Student: The target is bacterial phosphoribosyl-AMP cyclohydrolase: MENIKINNLKYDSNGLIPTVVQERETKEILMVAYSNKESLEMTIKNKFGYFWSRSKNKLWKKGETSGNLLKLFNIYTDCDNDTLIFEVELQGSAACHTGSRSCFFKKIEE

The starting antibody Fv, numbered sequentially along each chain, is: VH: QVQLQESGAELVRPGASVKLSCKASGYTVTDYFMNWVKQRPGQGLEWIGNIVPAPGIINYNQKFKDKATLTVDKSSNTAYIQLSSPTSEDSAVYYCTRKSSTPFYWGQGTTLTVSA VL: DIQLTQSPALMSASPGEKVTMTCSASSSIYDVYWYQQKPRSSPKPWIYLTSRLASGVPARFSGSGSGTSYSLTISSMEAEDAATYYCQQLYGAKLTFGGGTKLELK

In silico complex, binder last:
Amino acid sequence: MENIKINNLKYDSNGLIPTVVQERETKEILMVAYSNKESLEMTIKNKFGYFWSRSKNKLWKKGETSGNLLKLFNIYTDCDNDTLIFEVELQGSAACHTGSRSCFFKKIEE
Amino acid sequence: QVQLQESGAELVRPGASVKLSCKASGYTVTDYFMNWVKQRPGQGLEWIGNIVPAPGIINYNQKFKDKATLTVDKSSNTAYIQLSSPTSEDSAVYYCTRKSSTPFYWGQGTTLTVSA
Amino acid sequence: DIQLTQSPALMSASPGEKVTMTCSASSSIYDVYWYQQKPRSSPKPWIYLTSRLASGVPARFSGSGSGTSYSLTISSMEAEDAATYYCQQLYGAKLTFGGGTKLELK
């Protein structure tokens, strides 16, 4: 396993890195959000998912109000260091703000 | 391996506060919601509330908010439910339970009897 | 708060019969959990995430449903299946239980 430091990640021009959230046991893809350096440091420190809200331009702790917390187990990056996976255990019923377990519930049809 | 070990049966007089315990092993109790569930003899299951200390969240079923107080002791990895001013209506089995990615983990239950 | 209504409250079945019981939610939910409970015993996880069998649960059991309507089915009743069955849902971190269906051997 190759180990990569946070400072060696390739953030985009806005200081953001796309972050995939995967359930540890089932391997479901739960959601995708964005991290910056600060939210990633908070995630590592506290062992719960923090993200950067692009629309509100601020840090947010996933599940703080709803109870849908993301307990962190591991963080991986890809071959280009420009995308993250948070390997988590979903503490509540839903990763999606709509109440769905996963945000990926709409199938594209022709 | 996650296990939840509850305290032994309790017999209390009406009005004498009582505190029941749920000792967790195989994980850190402060990082997960610990739920408490009540079951009166011959009755169904009622959710009392839950607590997850690390993020500082406590939820109560409104029915129990003036009856139950949920706490956790990090050093002993143990969750507690305290029942104030017990009456005969509080005589029940009390379960602790925790969500997992698969089925919930359950304690074995603690029988509380509030004598007349 | 979401309410779960189980139907029927009481039912009987002979060995070999197909059994179906329901759990209805007051508003749309995404998954239910089912528990089997026998007298003087704690509830046992039976079905989780609507349709997945807990370890050791016989293959004659199945779960299905979506939205507000969920069911537990036994394809062929056996004497050991006589028990009370509870459905449970999770919304956020908050739990709700149904009132139970007592299944008796006829």

Tutor: All structures and binding effects here are computed, and only experiments could confirm them.

Student: What does VH S101E do?

Tutor: It is predicted to diminish binding sharply. Ser101, in CDR-H3, hydrogen-bonds to the target's Glu23, lies against Glu25 and reaches Glu89 through its backbone. The variant has no reliable placement, plausibly because these acids repel another carboxylate.

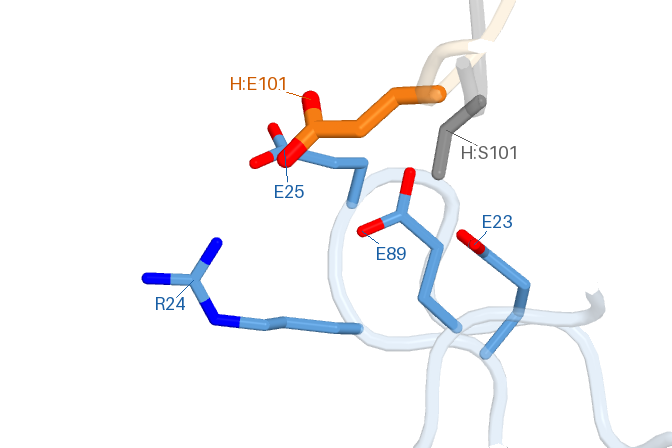
VH S101E overlaid on the template's pose near target Glu23, Glu25 and Glu89, with the old side chain gray, the new one orange and target residues blue. Dashes in these pictures mark polar contacts in a single prediction; the description keeps to bonds found in a majority of the models.

Student: What about VH P55D with VL L90S and G92T?

Tutor: The predicted effect is strongly negative, and the binding mode becomes uncertain. VH Pro55 originally rests on target Phe48 and Leu69, a greasy surface ill suited to aspartate. VL Leu90 covers target Gly92 and Ser93, while VL Gly92 hydrogen-bonds to Ser93. Any of these substitutions could be responsible.

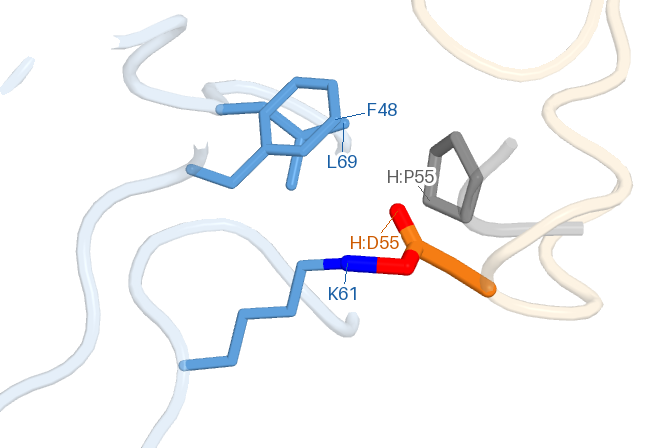
VH P55D beside target Phe48, Lys61 and Leu69.

Student: And VL G92L alone?

Tutor: It is predicted to diminish binding greatly, leaving no dependable pose. This CDR-L3 glycine pairs backbone to backbone with target Ser93. That close approach may need glycine's small size or flexibility.

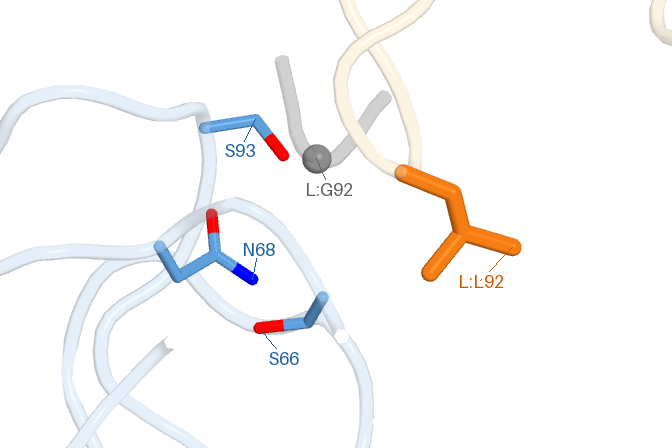
VL G92L superimposed on the template's pose near target Ser66, Asn68 and Ser93.

Student: How do VH D31L and I57L fare with VL Y30D?

Tutor: The predicted effect is neutral, so the template stays. VH Leu31 gives up the salt bridge to target Lys71 but packs against it and Phe48, and position 57 remains peripheral. VL Asp30 trades tyrosine's packing on target Gly99 and Ser100 for contact with Arg101, including a hydrogen bond to its backbone. Gains and losses may cancel.

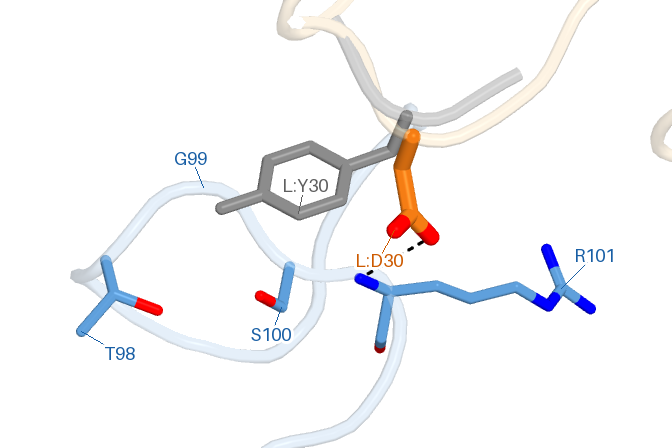
VL Y30D beside target Gly99, Ser100 and Arg101.

Student: What happens with VH R98E plus VL Y30I and G92V?

Tutor: Together they are predicted to diminish binding severely, with no clear docking. VH Arg98 forms a salt bridge with target Glu89, which glutamate would turn into repulsion. The VL tyrosine's packing and the sensitive glycine are also disturbed, so the cause is unresolved.

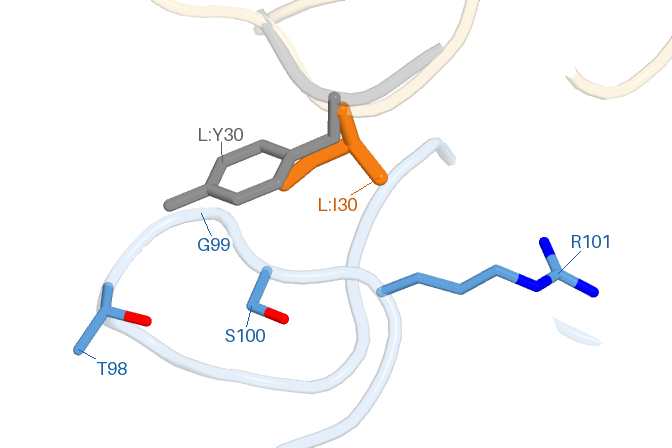
VL Y30I laid over the template's pose near target Gly99, Ser100 and Arg101.

Student: And VH Y32N with VL Y30T and G92N?

Tutor: The predicted effect is heavily negative, and the complex cannot be modelled with confidence. VH Tyr32 hydrogen-bonds to target Glu89 and leans on Gln91, and asparagine may be too short for that. Replacing VL Gly92 could also account for the result.

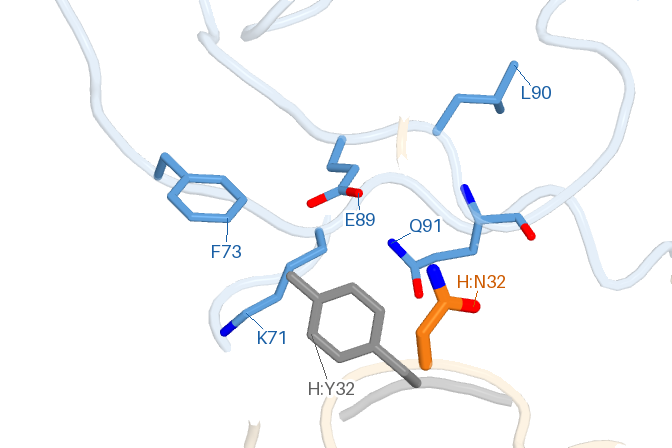
VH Y32N overlaid on the template's pose near target Lys71, Glu89 and Gln91.

Student: How about VH D31Y, Y32V and K99S?

Tutor: This design is predicted to diminish binding markedly and has no trustworthy pose. It removes Asp31's salt bridge to target Lys71, Tyr32's bond to Glu89, and Lys99's bond to the target's Leu90 backbone. Design 4 tolerates losing that salt bridge, which casts some suspicion on the other substitutions.

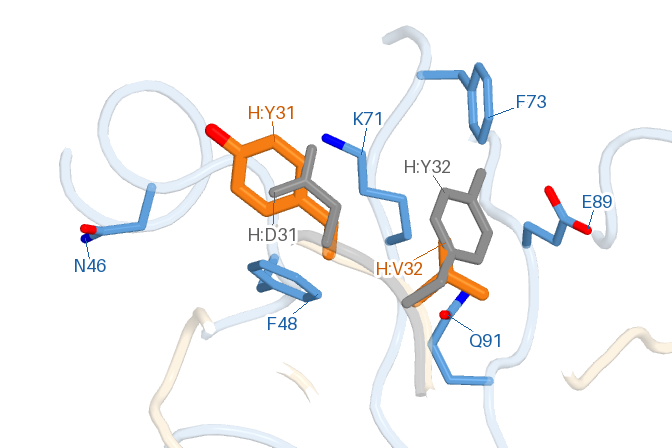
VH D31Y and Y32V superimposed on the template's pose near target Phe48, Lys71, Glu89 and Gln91.

Student: What does VL Y30L do?

Tutor: It is predicted to leave binding about the same, and the template stands. Leucine keeps target Gly99 and Ser100 and adds Ser93 and Arg101, while VL Leu49 loses Arg101. This CDR-L1 position apparently needs no aromatic ring.

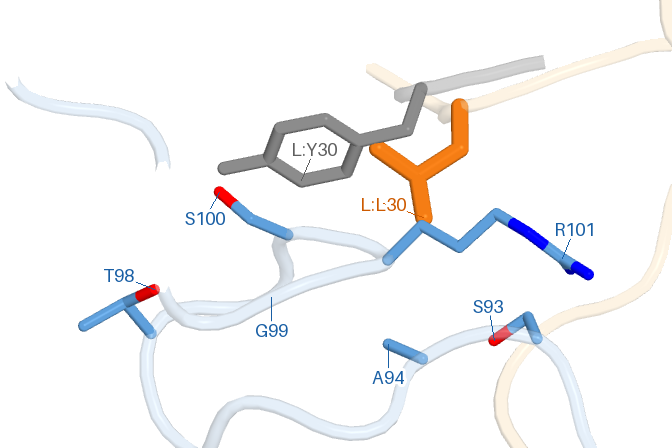
VL Y30L among target Ser93, Gly99, Ser100 and Arg101.

Student: And VL Y30N?

Tutor: It is predicted to boost binding and becomes the template. Where tyrosine only packs, asparagine hydrogen-bonds to the backbone of target Ser93 and Gly99 while touching Ser100 and Arg101. A short amide seems well matched to this loop's exposed peptide groups. Elsewhere, VH Ser101 gains a hydrogen bond to target Glu89.

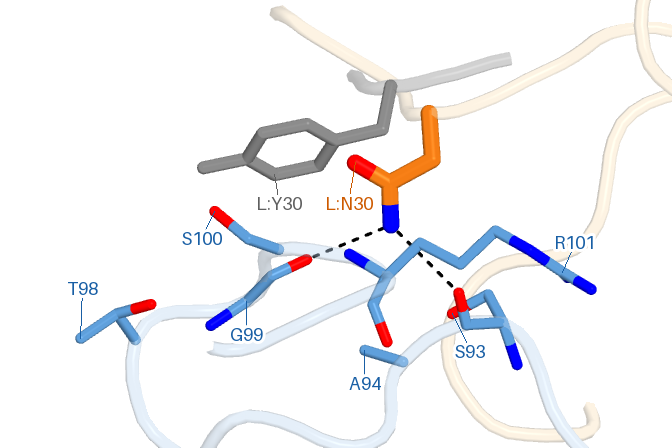
VL Y30N beside target Ser93, Gly99, Ser100 and Arg101.

Student: What is the effect of VH F33Q?

Tutor: The predicted effect is negative. Phe33, in CDR-H1, covers target Gly67, Leu69 and Gln91, whereas glutamine only grazes Gln91. VH Pro55 also loses Leu69. New contacts elsewhere apparently cannot replace the ring's broad nonpolar face.

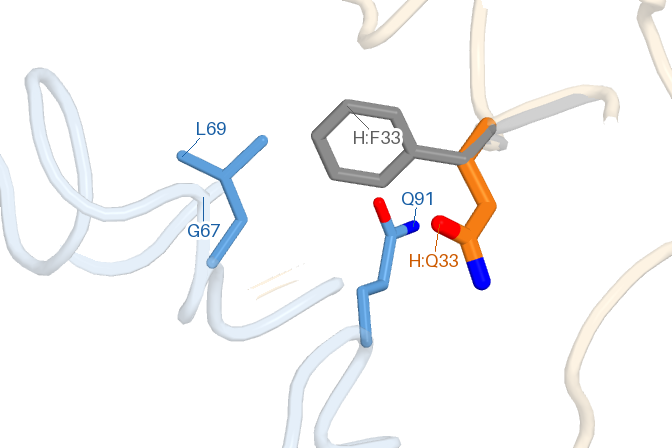
VH F33Q near target Gly67, Leu69 and Gln91.

Student: And VH Y32R, F33L and S100T together?

Tutor: They are predicted to diminish binding substantially, even though Arg32 turns tyrosine's hydrogen bond with target Glu89 into a salt bridge. Leu33 loses Leu69 and merely brushes Gly67 and Gln91, position 100 stays marginal, and VH Ser101 loses its bonds to Glu89. Those losses may outweigh the new charge pair.

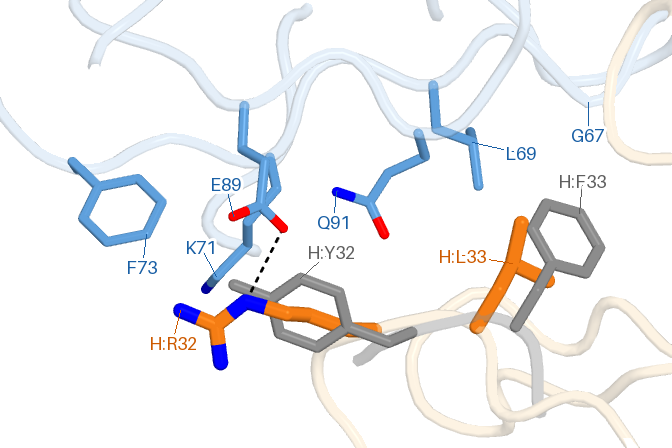
VH Y32R and F33L near target Gly67, Leu69, Glu89 and Gln91.

Student: What about VL N30M, D31E and R52H?

Tutor: The predicted effect is negative. Met30 packs against target Gly99 and Ser100 but lacks asparagine's hydrogen bonds, and His52 loses arginine's contact with target Thr26. Position 31 hardly reaches Arg101 either way. The missing bonds are a plausible cause, though not an isolated one.

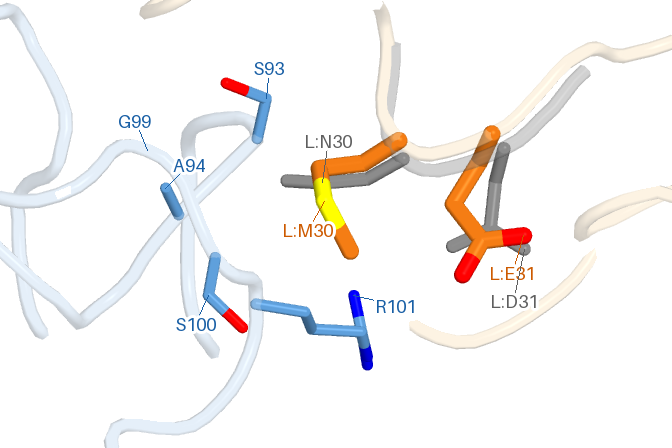
VL N30M and D31E near target Ser93, Gly99, Ser100 and Arg101.

Student: How does VH S101L fare with VL L90D and Y91F?

Tutor: The combination is predicted to diminish binding steeply, with no settled pose. Leucine's side chain cannot reproduce serine's hydrogen bonds to target Glu23 and Glu89. Aspartate puts a charge where VL Leu90 covers target Gly92 and Ser93, while VL Tyr91 has little contact to lose.

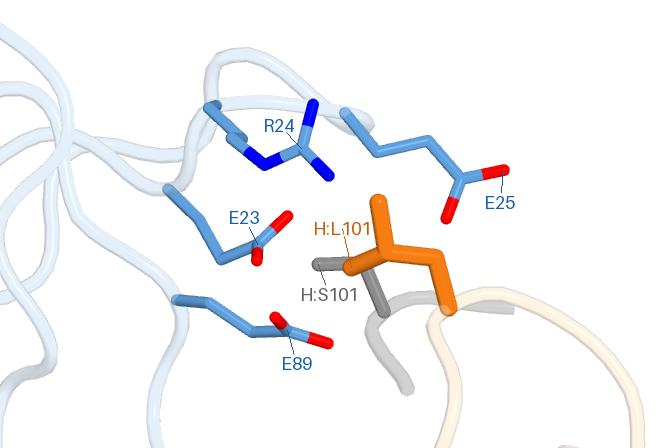
VH S101L among target Glu23, Glu25 and Glu89.

Student: What does VH V52M do?

Tutor: The predicted effect is positive, and it joins the template. Valine in CDR-H2 scarcely reaches target Leu69, but the longer methionine packs against Phe48 and Gln91. This added burial seems to outweigh losing the backbone bond from VH Ser101 to target Glu89.

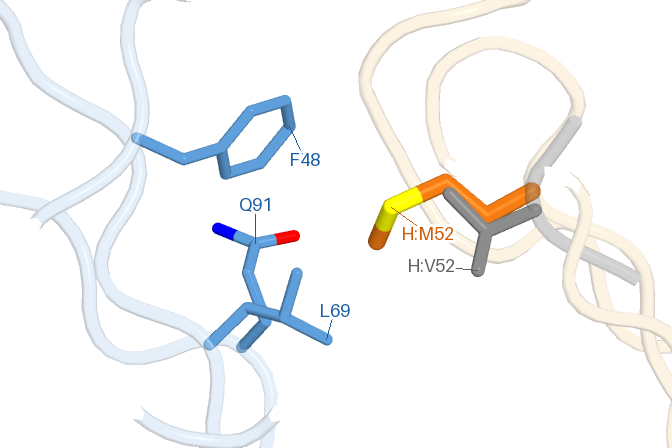
VH V52M beside target Phe48, Leu69 and Gln91.

Student: And VH A54H and P55F with VL Y91S?

Tutor: They are predicted to boost binding and are carried forward. VH His54 packs on target Phe48, which alanine only skims, and Phe55 covers both Phe48 and Leu69, where proline now touches only Leu69. VH Met52 shifts from Gln91 to Leu69, and VL position 91 stays marginal. Fuller coverage of the hydrophobic patch probably helps, but no single substitution can be credited.

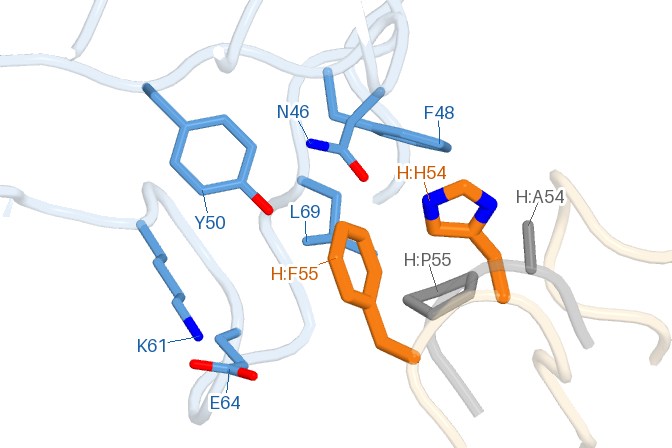
VH A54H and P55F near target Phe48, Tyr50 and Leu69.

Student: Which design is best overall?

Tutor: This last one, predicted to bind far better than the start, with a confidently modelled interface. It carries VH V52M, A54H and P55F and VL Y30N and Y91S: VH: QVQLQESGAELVRPGASVKLSCKASGYTVTDYFMNWVKQRPGQGLEWIGNIMPHFGIINYNQKFKDKATLTVDKSSNTAYIQLSSPTSEDSAVYYCTRKSSTPFYWGQGTTLTVSA VL: DIQLTQSPALMSASPGEKVTMTCSASSSINDVYWYQQKPRSSPKPWIYLTSRLASGVPARFSGSGSGTSYSLTISSMEAEDAATYYCQQLSGAKLTFGGGTKLELK

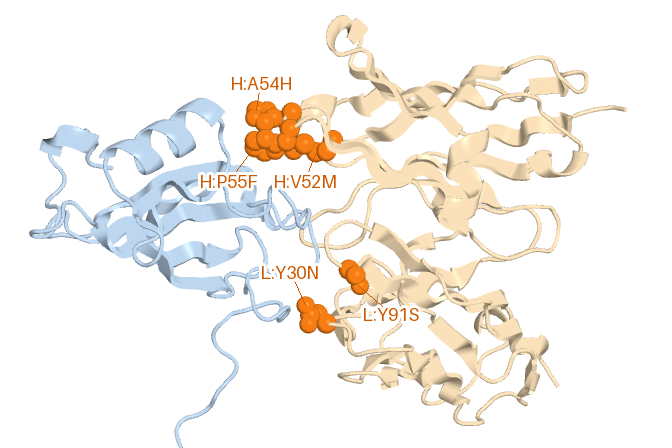
The final complex, with the target pale blue, the binder pale orange and side chains that differ from the start as orange spheres.

Student: So what does this target want from a binder?

Tutor: The predictions favor large nonpolar or aromatic side chains over target Phe48 and Leu69, supplied by VH Phe33, Met52, His54 and Phe55. At the acidic patch of Glu23, Glu25 and Glu89, they favor a small hydrogen-bonding residue at VH 101, with VH Tyr32 and Arg98 retained, though these two are only changed in combinations. Along the target's Ser93 and Gly99 backbone, they favor a short amide at VL 30 and glycine at VL 92.

They disfavor acid at VH 101, losing the ring at VH 33 and bulk at VL 92. A new salt bridge or extra contacts alone do not guarantee better predicted binding.